# Exploring a minibinder against a carbamoyl phosphate synthase domain

The target is the MGS-like domain of the carbamoyl phosphate synthase large chain from Streptomyces coelicolor.

Target sequence: GPLPTKGRAFISVANRDKRSMIFPARELVAHGFELMATSGTAEVLKRNGINATVVRKQSEGTGPNGEKTIVQLIHDGEVDLIVNTPYGTSGRLDGYDIRTAAVARSVPCLTTVQALAAAVQGIDALNHGDVGVRSLQEHAAFLIAA

Starting binder sequence: SRKAELFSREELRFLASSLETMFERDPRFRKLYEMFRGDEERLIRLAESALDNPRLGQQLIIGVGYAVVSKPAAGEALMASVWERLREAVR

Folding the sequences together gives this model.
């Protein structure tokens, strides 16, 4: 299907990515996404004026009041886009569980902030006007005739 | 000279594949998908032409958006090496 242009996005990034994720995350919100994040990522987002619902890591298990982990939320169809940058052995294991759930539920899972930035710019280009279908079709016809 | 010369053959293949993914996944491009699917050489020529045409450059940006969402691992390394140059080339 087309690029997701709204919904719920989960963000959990390595410390080295926490600064660089801010602008793309703000743009996701501007396009209509609601954000979910693990606590460390959510705290950095909050300090930068970006609200995100804190969700539990798979390794933390279900909360005492039944609060779901990110993997449970993915399986329940509650997540439309994932941004998870791996860090360390523990981070790679959590990332594996997230990616496995995402594949099972066909949820896009971006593993770098640069991929997030590219996705956001693609969404922005789609939302700001004509995608140029006719112009591209006309140019393609010329290219094929040559 | 042509802006396509700023990109390696492998990078042009990535841009071409990005356009094909966009054509496949967005119904507005169905005719283009039928015209180009499976034809890497023509897709590369289309990507090269889009780099040199200001009115078509935005489709490459959208195409990369589709590529990273659809096949993040496959495009990640090439996307990292090409993204800033692509943005500058289609500015």
């Amino acid at each position: 299907g087309p690029l997701p242009t709204k919904g719920r996005a989960f963000i959990s990034v390595a410390n080295r990515d926490k600064r660089s994720m801010i602008f793309p995350a703000r743009e996701l919100v501007a396009h209509g996404f609601e954000l979910m994040a693990t606590s460390g990522t959510a705290e950095v987002l909050k300090r930068n004026g970006i609200n995100a619902t804190v969700v539990r890591k798979q390794s933390e298990g279900t909360g005492p009041n039944g609060e779901k982990t990110i993997v449970q939320l993915i399986h329940d169809g509650e997540v439309d886009l994932i941004v998870n940058t791996p860090y360390g052995t523990s981070g790679r294991l959590d990332g594996y569980d997230i990616r496995t759930a995402a594949v099972a539920r066909s949820v896009p899972c971006l593993t770098t902030v640069q991929a997030l930035a590219a996705a956001v710019q693609g969404i922005d280009a789609l939302n700001h006007g004509d995608v140029g279908v006719r112009s591209l079709q006309e140019h393609a016809a010329f290219l094929i005739a040559a | 000279s042509r802006k396509a010369e700023l990109f390696s053959r492998e990078e042009l293949r990535f841009l071409a594949s990005s356009l094909e993914t966009m054509f496949e996944r967005d119904p507005r491009f169905r005719k283009l998908y039928e015209m180009f699917r499976g034809d890497e050489e023509r897709l590369i020529r289309l990507a090269e032409s889009a780099l040199d045409n200001p009115r078509l450059g935005q489709q490459l940006i959208i195409g990369v958006g589709y590529a990273v969402v659809s096949k993040p691992a496959a495009g990640e390394a090439l996307m990292a090496s090409v993204w800033e140059r692509l943005r500058e080339a289609v500015r």

Every structure and outcome here is a computational prediction, not a measurement.

## V64F

The starting binder is our first template, the design to beat. Its V64, in helix 5, only grazes target A118. Would the V64F variant be preferred for engaging the target?

Result: No, neither is predicted to bind better, and the template stays. The ring rests against target A118, but contacts elsewhere, including one with target C109, disappear and may offset that gain.

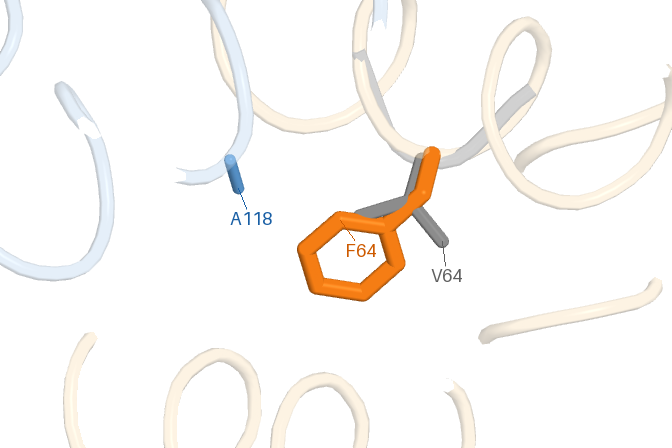
V64F beside target A118, with the old side chain gray, the new one orange and target residues blue. Each close-up shows one of several predicted models, with close polar atoms joined by dashes; the discussion ignores those that don't recur across predictions.

## R25K

Binder R25, in helix 2, brushes target G1 and P2. Does the R25K substitution enhance predicted binding?

Result: No, it is essentially unaltered. Lysine keeps the positive charge and the same faint contacts, which probably explains the tie, although binder P72 slips off target C109 and L110.

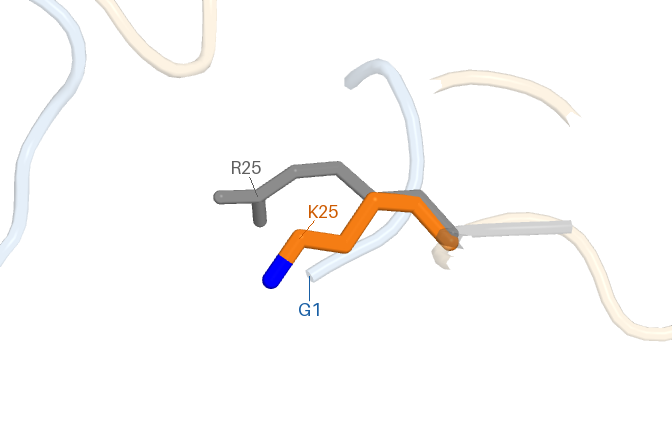
R25K near target G1.

## Y66I

Binder Y66, in helix 5, lies against P2 and L3 in a target loop. Tell me if Y66I compromises modelled binding.

Result: Yes, it does, so tyrosine stays. Isoleucine meets target G122 and L126 instead, and binder I61, I62 and V68 each give up a contact. The shorter, branched side chain seems unable to cover the loop as tyrosine does.

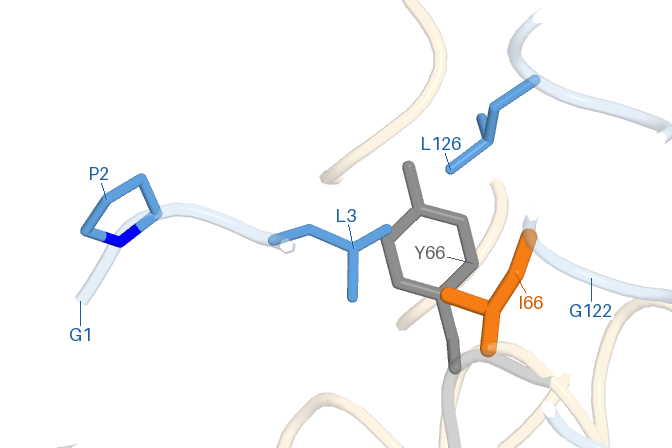
Y66I with target G1, P2, L3, G122 and L126.

## A80L

Binder A80, in helix 7, just reaches target Q114. Is A80L likely to make the binder stickier?

Result: No, predicted binding is about the same. Leucine makes fuller contact with target Q114, while contacts with target L110 and T112 drop away. A hydrophobic group may gain little against polar glutamine.

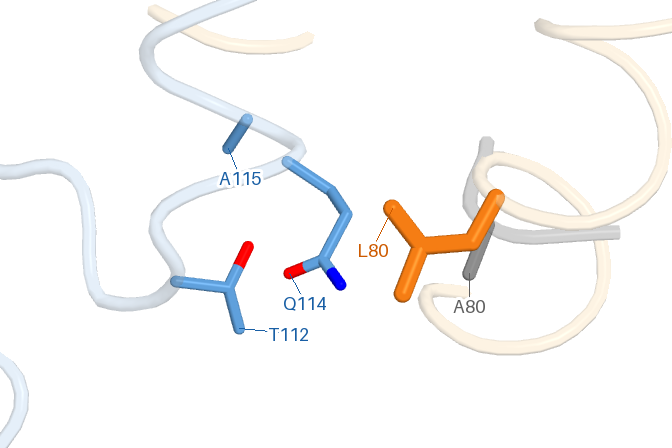
A80L with target T112, Q114 and A115.

## E76N

Binder E76, in helix 6, hydrogen-bonds to target T111 and touches T112. Would the E76N variant be favored over the template?

Result: No, the predictions put them level. Asparagine keeps a hydrogen bond to target T111 and adds one to its backbone, while binder V68 and M79 leave target A118. Extra polar bonds may only repay the cost of displacing water.

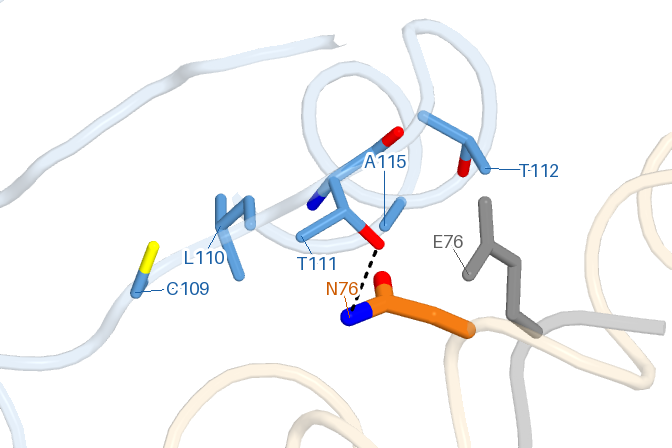
E76N with target C109, L110, T111, T112 and A115.

## G65A

Binder G65, in helix 5, sits loosely against target L3, A118, A119 and G122. Does the G65A variant enhance binding?

Result: Yes, predicted binding improves, and this becomes the template. The added methyl group nestles among target L3, A119 and G122. It probably fills a small hydrophobic gap, and alanine also favors a helix more than glycine does.

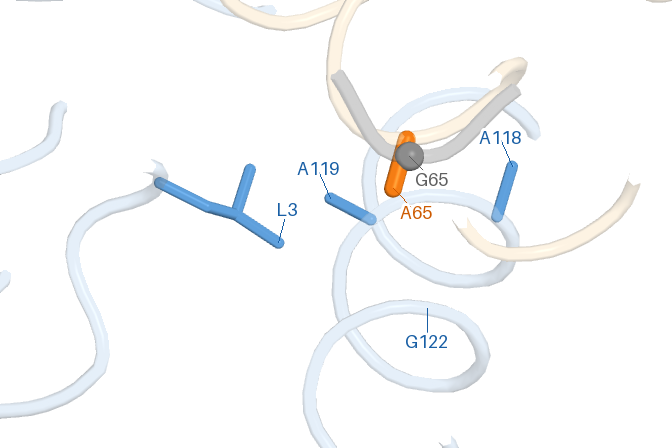
G65A with target L3, A118, A119 and G122.

## A65L

Stay with binder A65 and its target neighbors L3, A119 and G122. Tell me whether the A65L substitution compromises binding.

Result: Yes, predicted binding is far worse, and alanine stays. The complex cannot be modelled reliably, so we have no new contacts to read. A space that accepts a methyl group is plausibly too small for leucine.

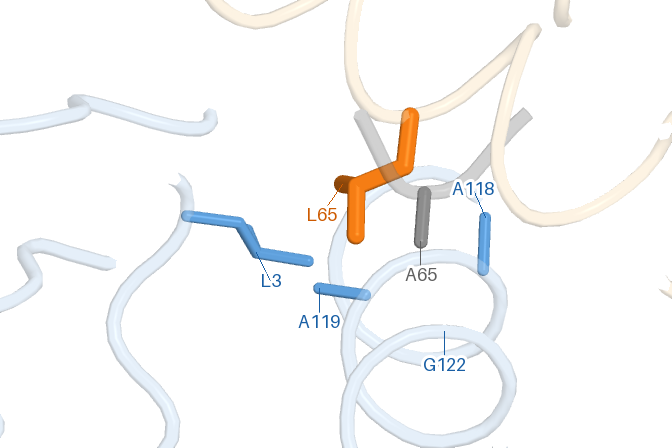
A65L with target L3, A118, A119 and G122.

## F29R

F29, in a binder loop, lies across hydrophobic target residues V131, V133 and L136. Should we expect F29R to make the binder stickier?

Result: No, modelled binding hardly changes. Arginine retains only target V133, and binder Q59 loses its hydrogen bond to the backbone of target V131. The contacts do not explain why these losses are tolerated.

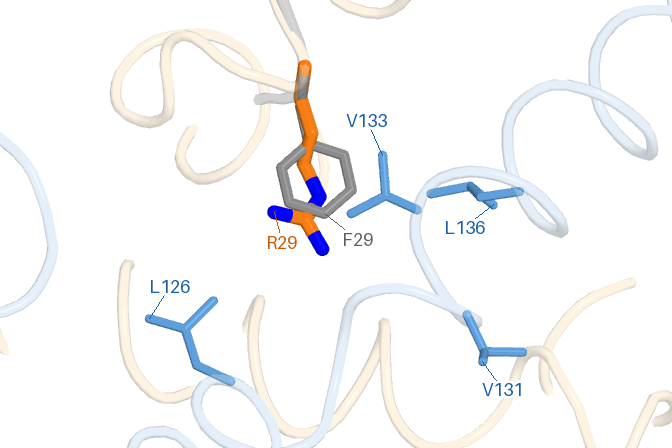
F29R with target L126, V131, V133 and L136.

## L56P

Binder L56, in helix 5, contacts target S135, L136 and H139. Would you prefer the L56P variant to the template?

Result: No, the template is predicted to bind better. Proline reaches only target H139. Reduced coverage of this target helix is a likely cause, and proline's constrained backbone may also disturb the binder.

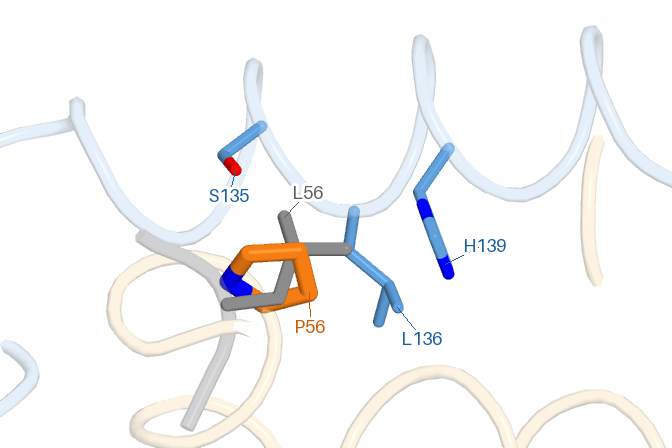
L56P with target S135, L136 and H139.

## E76A

In the current template, binder E76 hydrogen-bonds to both the side chain and backbone of target T111 and touches A115. Does E76A enhance binding?

Result: No, computed binding stays about level. Alanine has no lasting contact with the target, though binder V68 picks up target A115. Together with E76N, this suggests that the hydrogen bonds here contribute little overall.

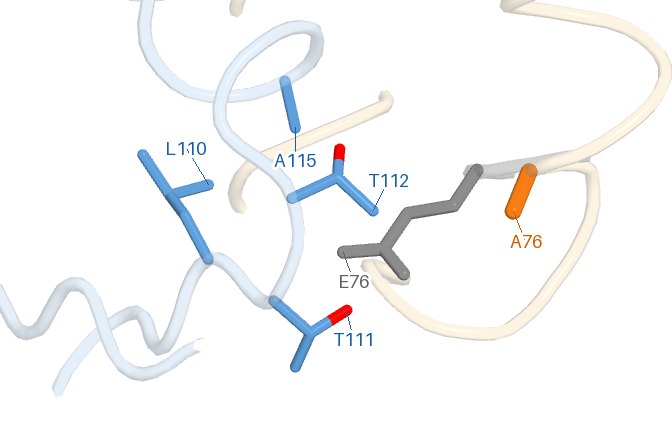
E76A with target L110, T111, T112 and A115.

## R25Y

Return to binder R25, still skimming target G1 and P2. Tell me if R25Y compromises binding.

Result: Yes, predicted binding weakens. Tyrosine presses against both residues, but binder Y66 loses a hydrogen bond to the backbone of target L3, and contacts with target A119 and G122 are lost. Unlike flexible lysine, the ring may nudge helix 5 out of its seat.

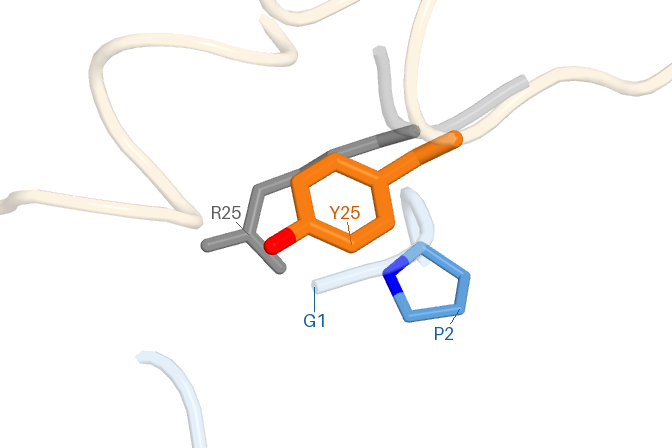
R25Y with target G1 and P2.

## S49L

Binder S49, in helix 4, touches and hydrogen-bonds to target H139. Is S49L likely to give a stickier binder?

Result: No, binding is expected to stay much the same. Leucine gives up the hydrogen bond but still leans on target H139. Binder F36 and R45 gain contact with target L143, perhaps compensating.

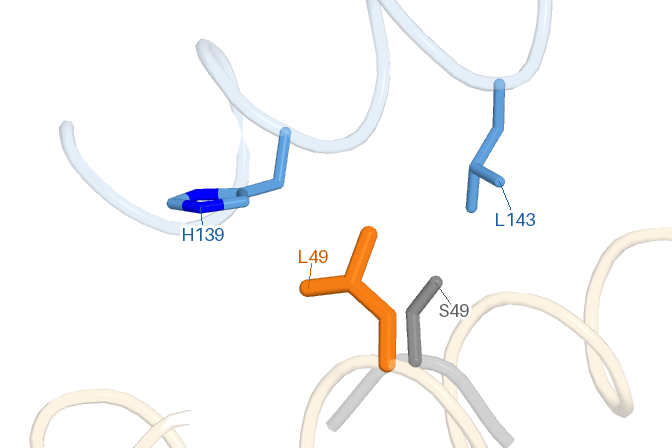
S49L with target H139 and L143.

## Y66W

Binder Y66 now covers target P2 and L3 and hydrogen-bonds to the L3 backbone. Would the Y66W variant be preferred over the template?

Result: No, the template is predicted to bind far better. Tryptophan spreads over target G1, P2 and L3 without that bond, while binder A65 leaves target G122 and binder V68 leaves target L110. Taken with Y66I, this points to a need for tyrosine's shape and possibly its hydroxyl.

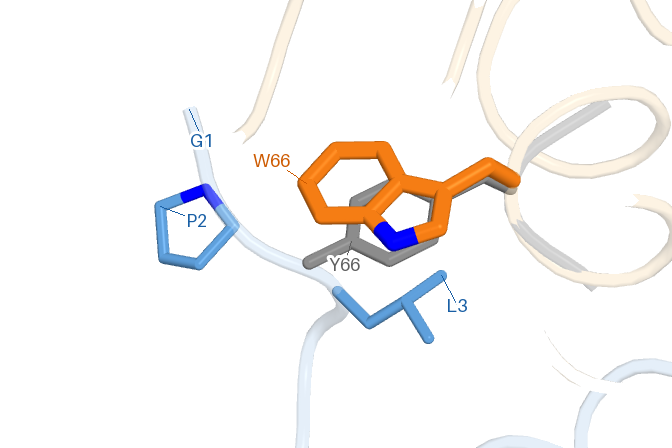
Y66W with target G1, P2 and L3.

## G75N

Binder G75, in helix 6, makes no consistent contact with the target. Does the G75N substitution enhance binding?

Result: Yes, it enhances predicted binding and joins G65A in the template. Asparagine makes no consistent contact either. Binder P72 gains target L110 while binder V68 loses target L110 and A119, so the contacts offer no clear explanation. Replacing flexible glycine might steady the local backbone.

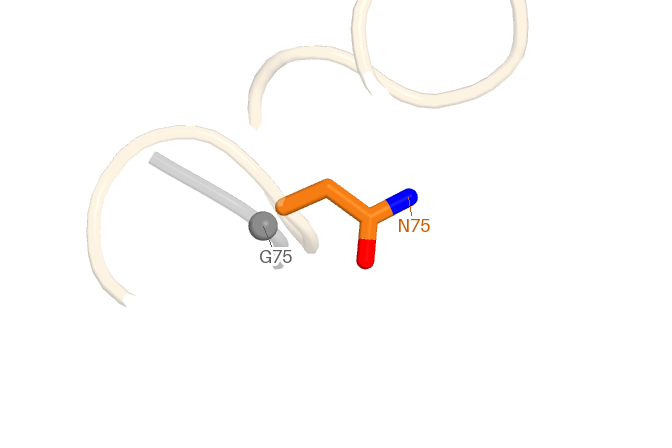
G75N, with no target residue close enough to draw.

## P72E

Binder P72, in helix 6, rests on target loop residues C109 and L110. Tell me whether P72E compromises binding.

Result: Yes, modelled binding suffers, so proline stays. Glutamate holds no stable contact with the target. A flexible, charged side chain probably suits this nonpolar patch less than proline's compact ring.

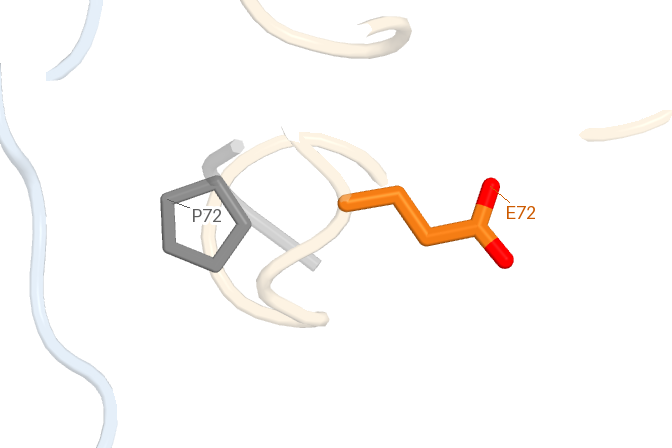
P72E, with the old binder laid onto the new pose and no target residue near enough to draw.

## V68A

Binder V68, in helix 5, now makes only glancing contact with target L110 and A115. Is V68A likely to make the binder stickier?

Result: No, it is predicted to be far less sticky. Alanine settles against target A115, but binder P72 loses target L110, and binder E76 loses target A115 and its bond to the T111 backbone. Valine's bulk may keep the neighboring helix 6 in position.

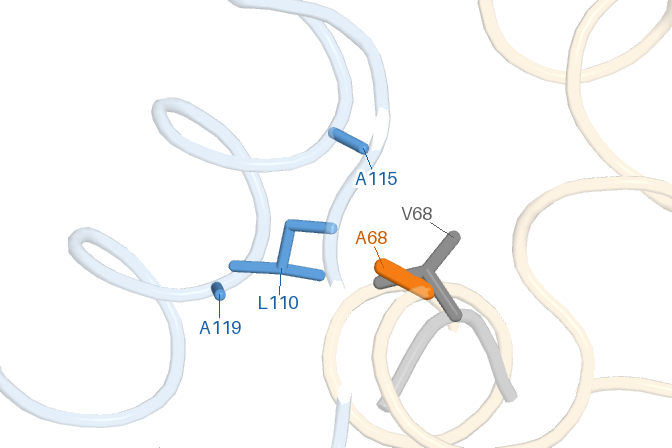
V68A with target L110, A115 and A119.

## M35L

Binder M35, in helix 3, meets A140 and I144 on the target's last helix. Would the M35L variant be the better choice for engaging the target?

Result: No, neither has a predicted advantage. Leucine keeps target I144 and lets go of A140. Another hydrophobic side chain of similar size apparently serves about as well.

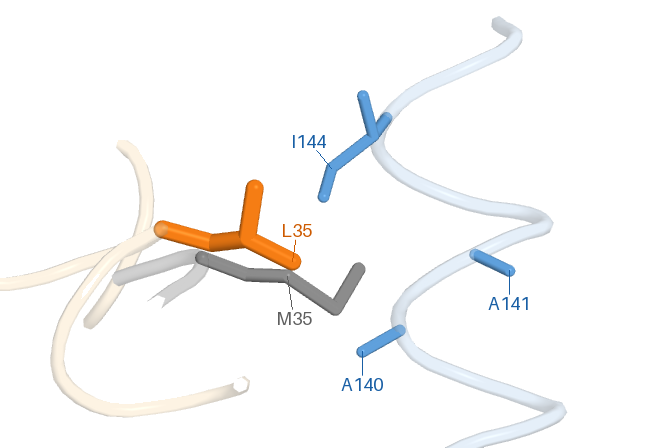
M35L with target A140, A141 and I144.

## M79S

M79, in a binder loop, lies against target Q114, A115 and A118. Does the M79S variant enhance binding?

Result: Yes, computed binding improves, and the template takes on this substitution. Serine only brushes target Q114, but binder Q58, V68 and V69 gain target A125, L110 and P4, respectively. Binder P72 leaves target C109 and L110, and binder E76 loses its bond to the target T111 backbone. Removing bulk may let helix 5 settle more closely.

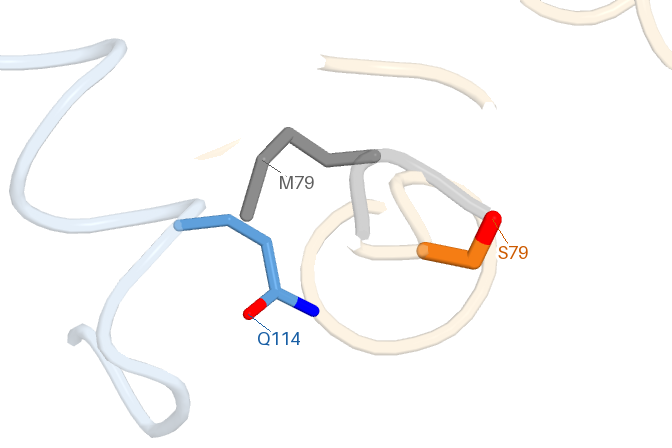
M79S near target Q114, with the old binder laid onto the new pose.

## M35I

Binder M35 still touches target A140 and I144. Tell me if M35I compromises binding.

Result: No, predicted binding is intact but no better, so methionine stays. Like leucine, isoleucine retains only target I144, suggesting that this position's contact with A140 is dispensable.

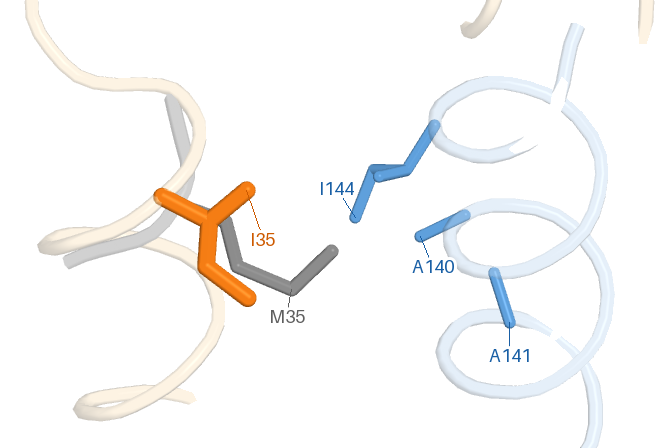
M35I with target A140, A141 and I144.

## G65A, G75N and M79S together

The best design carries these three substitutions and is predicted to bind far better than the start. In its confidently modelled interface, binder N75 now hydrogen-bonds to the backbone of target T111 and touches A115.

Final binder sequence: SRKAELFSREELRFLASSLETMFERDPRFRKLYEMFRGDEERLIRLAESALDNPRLGQQLIIGVAYAVVSKPAANEALSASVWERLREAVR

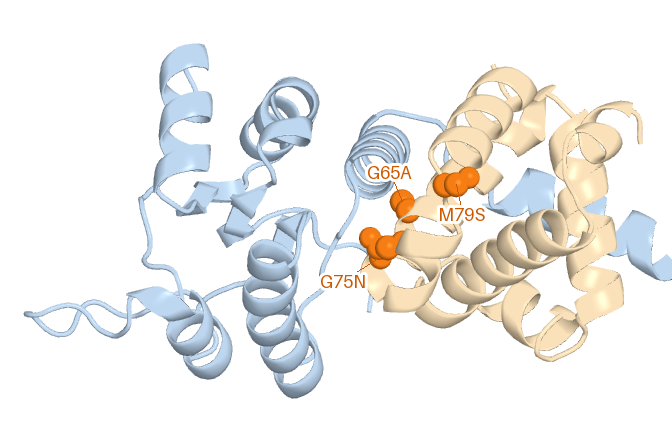
The final complex, with the target pale blue, the binder pale orange and the side chains changed by G65A, G75N and M79S as orange spheres.

So what does this target want? The predictions favor a closely seated binder helix 5: leucine at 56 against target S135, L136 and H139, alanine at 65 against target L3 and A119, tyrosine at 66 on target P2 and L3, and valine at 68 near target L110 and A115. They also favor asparagine over glycine at binder position 75, and small serine over methionine at 79.

They disfavor proline at binder position 56, leucine at 65, isoleucine or tryptophan at 66, alanine at 68, tyrosine at 25 and, at least while M79 is present, glutamate at 72. Binder positions 29, 35, 49, 64, 76 and 80 tolerate the substitutions tried without predicted gain. Against this target, fitting side-chain size to the space along helix 5 appears to matter more than adding contacts or hydrogen bonds.